The surface our binder covers is mostly greasy and aromatic: one face of a helix, the loop that follows it, and part of a second helix. It belongs to a bacterial transcriptional regulator, and the binder is a nanobody. Nothing here is measured: the structures and outcomes all come from prediction.

The target: MNKLNIGIASYEEMKQWTLDVAAGRIKPDPSGPKLWFTSLKAAANLFTEENRQLLKVIAEQHPQSIAELEKLTHRKASNLSRTLKKLEQYGLVRLVEAEEGRTRGKRPVRPELLVDSVNVSLSLL

The starting nanobody: QVQLVESGGGLVQAGGSLRLSCAASGSDLGNEAVGWYRQAPGKQRELVAAILGPDLKFYADSVKGRFTLSRDNAKNTVYLQMNSLKPEDTAVYYCNVLTGVEYWGQGTQVTVSS

Numbering runs sequentially along each chain, with no antibody scheme. Swapped residues are always the binder's, and the residues they touch are the target's. At the outset, CDR2 and the framework lie along the target's Y11 to A22 helix, with CDR2 also reaching W36 and Y90. CDR3 meets W17 and P28, and CDR1's E32 pairs with the target's K34.

## Design 1: A50L+L52D

We begin in CDR2, where A50 grazes T18 and L52 rests against M14. With A50L+L52D, the design is far inferior by the score, and no reliable pose emerges. A charge beside a greasy helix could be costly, as could extra bulk, but we cannot separate the two.

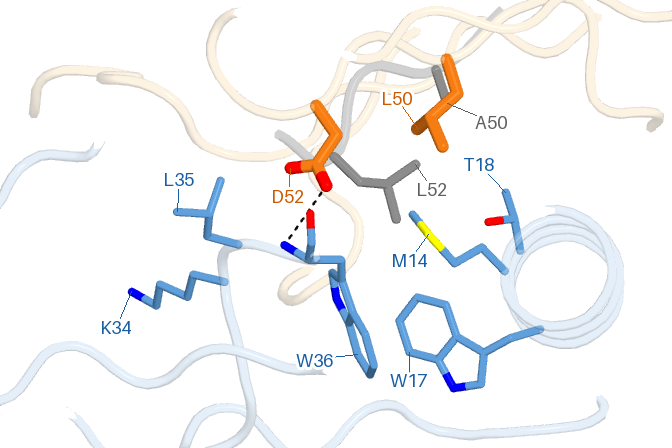
A50L+L52D near the target's M14, T18 and W36, with old side chains gray, new ones orange and target residues blue. In every panel, a dashed line is a polar contact in that particular model; only those that persist from model to model count as bonds in the text.

## Design 2: L56M+F58Q

In CDR2 again, L56 lies against Y11, M14 and W36, and F58 against K15 and L19. The pair L56M+F58Q is expected to help, and becomes the running best.

M56 keeps leucine's partners and adds T38, while Q58 hydrogen-bonds to the Y11 backbone. Elsewhere, the binder's L52 forms a backbone-to-backbone bond with W36, and its D61 pairs with K15. A flexible hydrophobe beside a polar amide may seat the loop better.

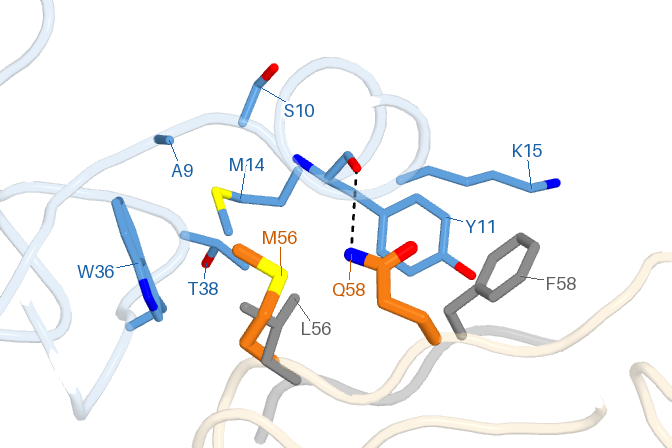
L56M+F58Q with the target's Y11, M14, K15, W36 and T38.

## Design 3: D55G

CDR2's D55 now touches F37 and hydrogen-bonds to T38, backbone included. D55G is expected to hurt badly. Glycine only brushes Y90, and the binder's M56 leaves Y11. Removing the side chain probably takes away a polar anchor and loosens the loop.

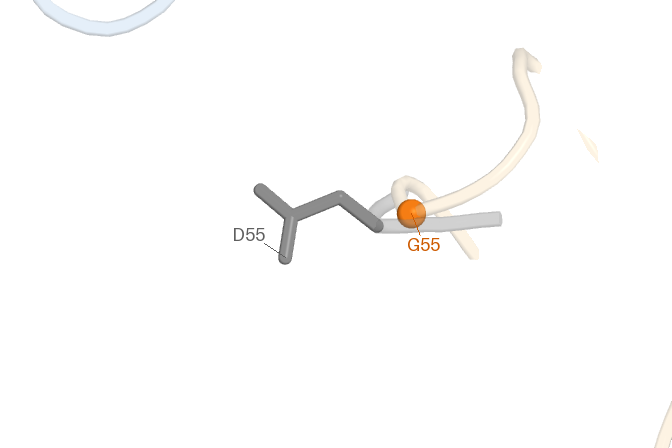
D55G, with the old binder laid onto the new pose and no target residue near enough to draw.

## Design 4: D28W+T99Q

CDR1's D28 has no consistent partner, and CDR3's T99 touches the target's P28. By the score, D28W+T99Q is superior, so we carry both forward.

W28 lies against R94 and L114, while Q99 stays on P28. A broad indole suits an arginine and a leucine, and may extend the interface, though neither swap is tested alone.

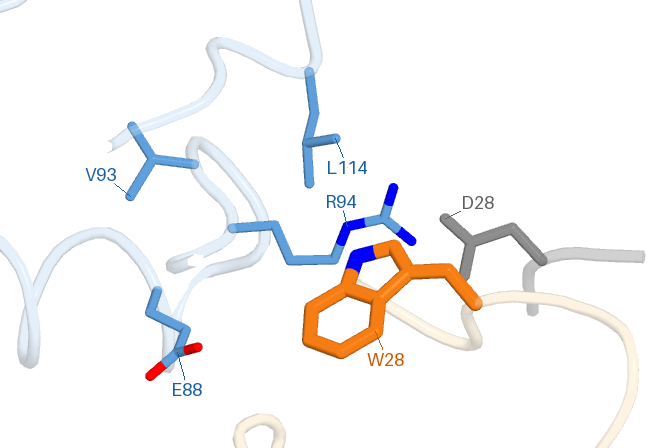
D28W beside the target's E88, V93, R94 and L114.

## Design 5: D55E+L98F

D55 still holds F37 and T38, and CDR3's L98 covers V21 and A22. D55E+L98F leaves the score about level, and the running best stands.

E55 makes only glancing contacts, while F98 spreads over W17, T18 and V21. Both swaps may be tolerable because they keep their chemical character, or a gain may offset a loss.

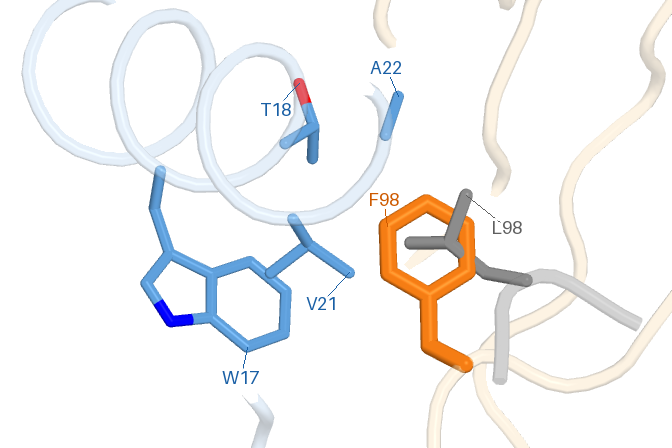
L98F against the target's W17, T18, V21 and A22.

## Design 6: W28H+K57F

Here W28H+K57F replaces the tryptophan on R94 and L114, and a CDR2 lysine that just reaches Y11. The result is much inferior by the score.

Neither new ring finds a lasting partner, and the binder's L52 loses its bond to W36. The damage could therefore lie in either loop.

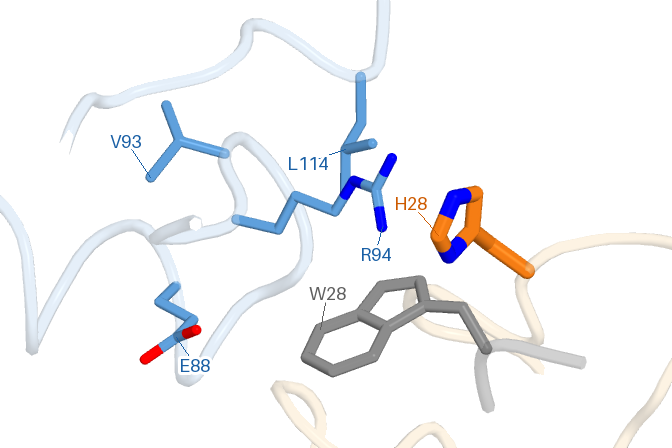
W28H near the target's R94 and L114.

## Design 7: L52N+D55G

L52 sits on W36, bonded backbone to backbone, and D55 holds F37 and T38. We expect L52N+D55G to hurt severely. The model finds no dependable pose. Since D55G was costly alone, this says little about asparagine.

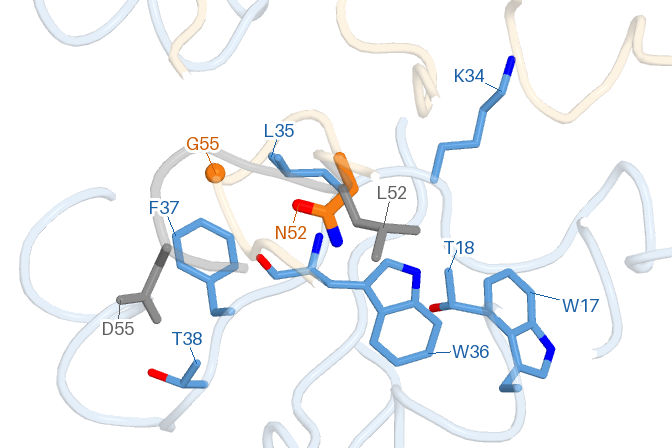
L52N+D55G laid onto the earlier design's pose, near the target's W36, F37 and T38.

## Design 8: Q99K

In CDR3, Q99 rests on the target's P28. Q99K is far inferior by the score. The lysine hydrogen-bonds to the backbones of P30 and G32, but brings its positive charge close to K34. Repulsion may outweigh those new bonds.

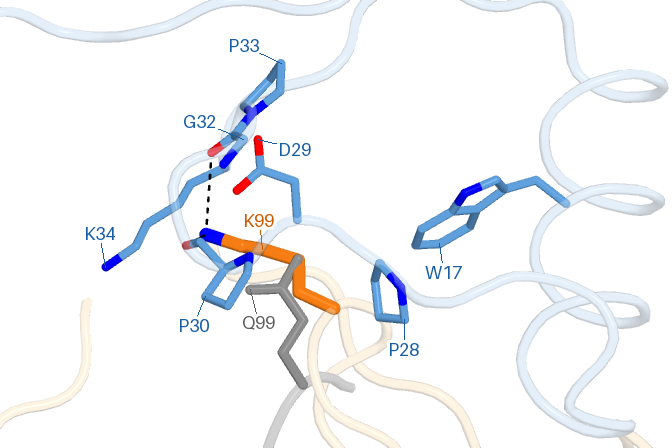
Q99K among the target's P28, P30, G32 and K34.

## Design 9: L52I+K57H

L52I+K57H changes the leucine on W36 and the lysine skimming Y11. Together they are expected to hurt a great deal.

H57 makes a backbone hydrogen bond with Y11, but I52 trades W36 for M14, and the binder's D55 lets go of T38. Even an isomer of leucine may fit differently here, though histidine could share the blame.

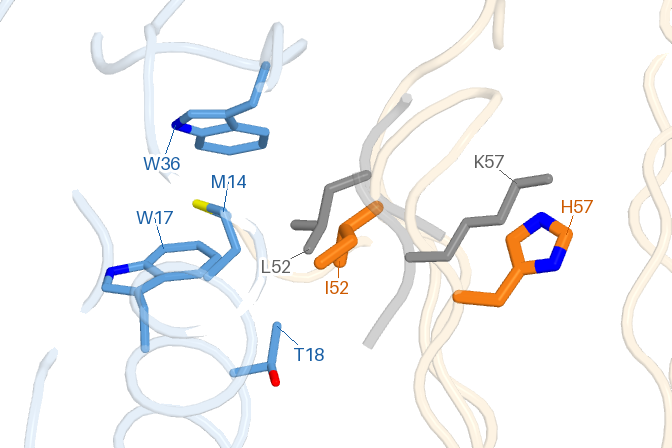
L52I+K57H near the target's M14, W17, T18 and W36.

## Design 10: P54M+D55M

CDR2's P54 lies against Y90, next to D55 on F37 and T38. P54M+D55M proves markedly inferior by the score, with no trustworthy pose. Losing a rigid proline and an acid together may unsettle the turn.

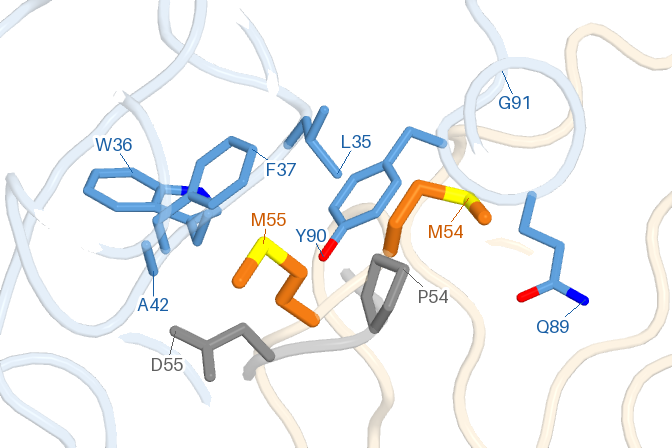
P54M+D55M laid onto the earlier design's pose, near the target's F37, Q89 and Y90.

## Design 11: N31Q

Over in CDR1, N31 touches L35. N31Q is superior by the score and gives us a new running best.

One extra methylene apparently lets the amide reach the G91 backbone, while the side chain settles against L4 and G91. The binder's D55 also leaves T38 for a salt bridge with K86, so its earlier hydrogen bonds seem replaceable.

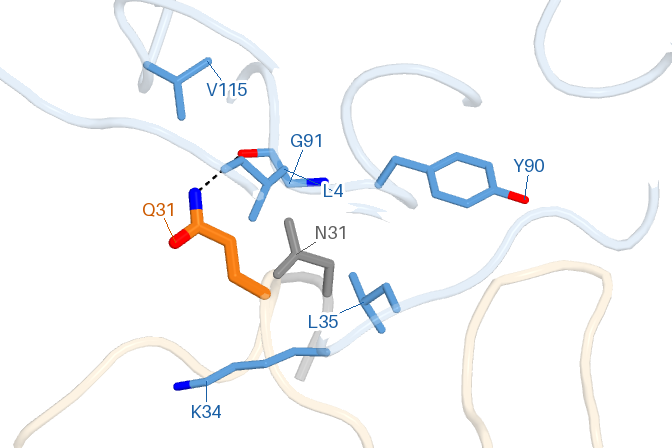
N31Q with the target's L4, L35 and G91.

## Design 12: W28L+P54W

W28 now covers G91, R94 and L114, and P54 meets Q89 and Y90. W28L+P54W is expected to hurt greatly. No credible pose appears. Tryptophan may crowd the proline's spot, but we cannot isolate its effect.

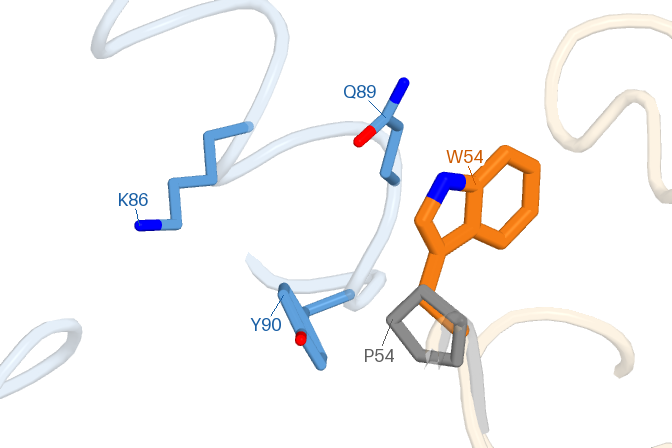
P54W near the target's K86, Q89 and Y90.

## Design 13: Q31M+Q58Y

Both glutamines bond to target backbone, Q31 at G91 and Q58 at Y11. By the score, Q31M+Q58Y is far inferior.

M31 moves to L35 and Y90, and Y58 to K15 and L19, as the original phenylalanine did. Both backbone bonds vanish, and greasy contact seems a poor substitute.

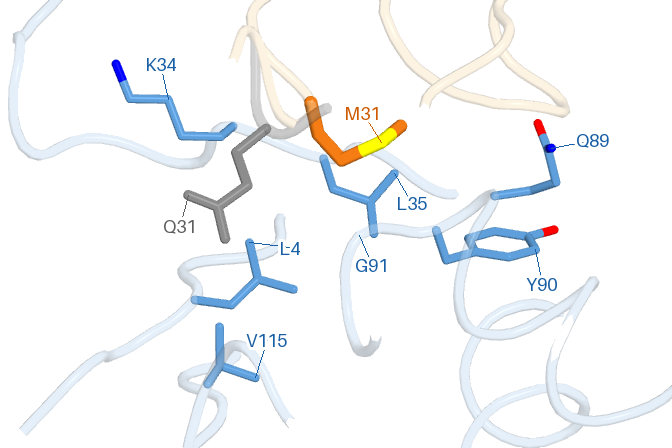
Q31M near the target's L4, L35, Y90 and G91.

## Design 14: L52R

With L52R, the leucine on W36 changes by itself. This swap is expected to hurt heavily.

Yet arginine keeps the backbone bond, touches M14, W17 and W36, and hydrogen-bonds to T18. These contacts don't explain the loss. Perhaps burying a charge is costly, and the binder's D55 does lose K86.

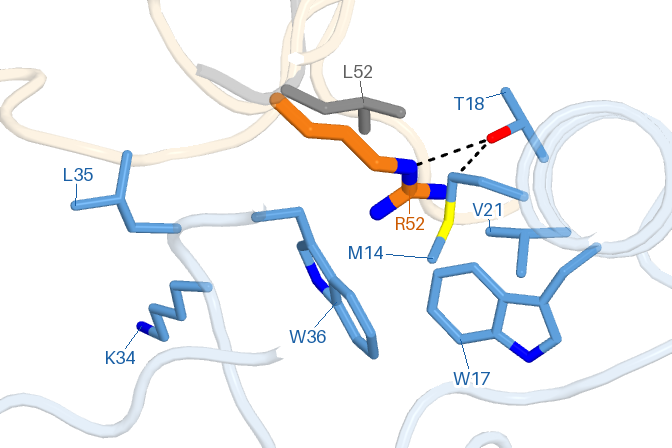
R52 replacing leucine (L52R) among the target's M14, W17, T18 and W36.

## Design 15: W28D+Q99T

W28D+Q99T restores two starting residues. W28 covers G91, R94 and L114, while Q99 touches W17 and P28 and bonds to the P33 backbone. The score is essentially unchanged, so we keep the running best.

D28 now forms a salt bridge with R94, and T99 retains P28. That bridge may stand in for tryptophan's packing, so the pair's earlier advantage seems to depend on context.

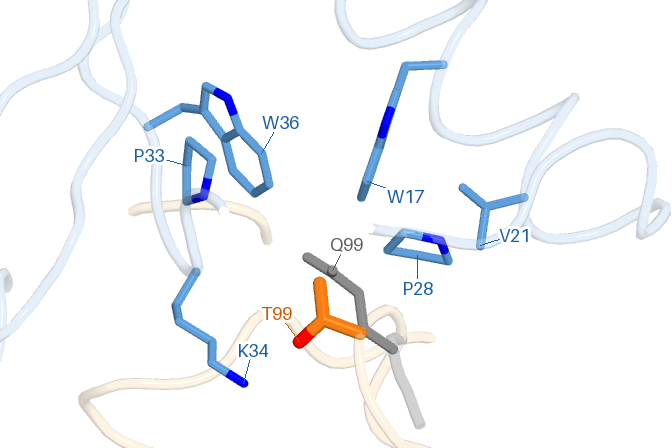
Q99T near the target's W17, P28 and P33.

## Design 16: Q31L

Q31 lies against L4 and bonds to the G91 backbone. Q31L is considerably inferior by the score. Leucine still touches G91, but loses L4 and cannot make the bond. Together with asparagine, it suggests this position needs both reach and a polar tip.

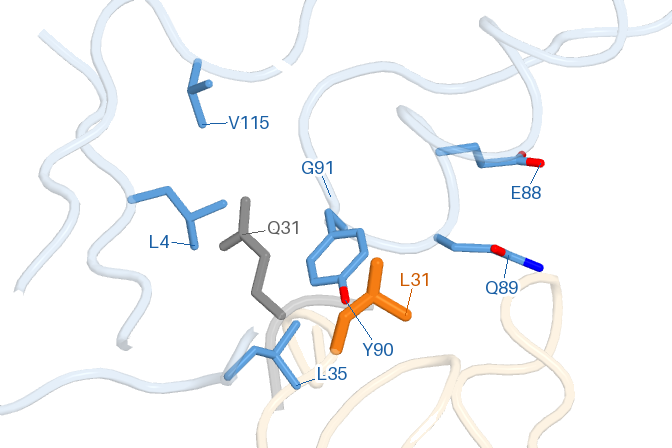
Q31L near the target's L4 and G91.

## Design 17: L52P+Q58E

L52 holds W36, while Q58 bonds to Y11 and touches K15 and T18. We expect L52P+Q58E to hurt substantially.

P52 retains the backbone bond but shifts its packing to M14. E58 touches only K15, and the binder's D61 loses its salt bridge there. Glutamate lacks the amide's hydrogen-bond donor, which may matter, though proline could be responsible too.

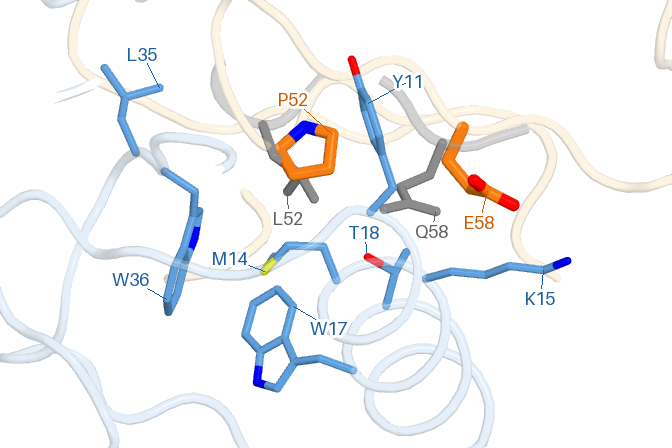
L52P+Q58E near the target's Y11, M14, K15 and W36.

## What this target wants

The overall best is design 11, carrying D28W+N31Q+L56M+F58Q+T99Q. It is far superior to the start by the score, and its predicted interface is moderately confident.

Its sequence: QVQLVESGGGLVQAGGSLRLSCAASGSWLGQEAVGWYRQAPGKQRELVAAILGPDMKQYADSVKGRFTLSRDNAKNTVYLQMNSLKPEDTAVYYCNVLQGVEYWGQGTQVTVSS

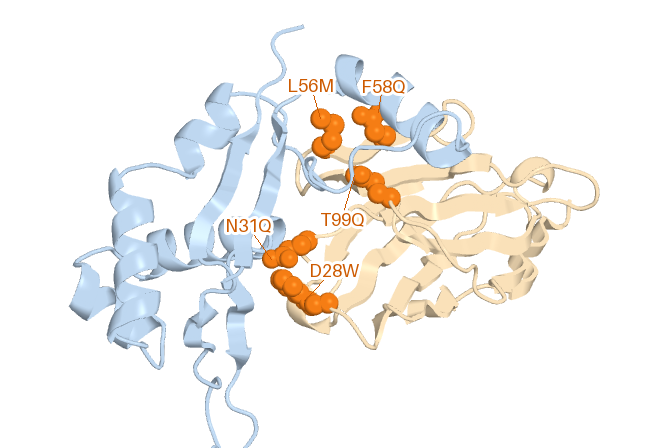
The final complex, target pale blue and binder pale orange, with side chains that differ from the start as orange spheres.

The predictions favor a hydrophobic center with polar anchors around it. In the binder's CDR2, that means leucine at 52 against W36, proline at 54 against Y90, an acid at 55, and methionine at 56 among Y11, M14 and W36. Glutamines at 31 and 58 reach the target backbone at G91 and Y11, with the clearest evidence at 31. Position 98 takes a hydrophobe over V21. Tryptophan or aspartate can serve at 28, facing R94, and neutral glutamine or threonine at 99.

The predictions argue against glycine at 55, greasy side chains at 31, lysine at 99 near the target's K34, and replacing L52. Several of these preferences rest on paired swaps, and all await experiment.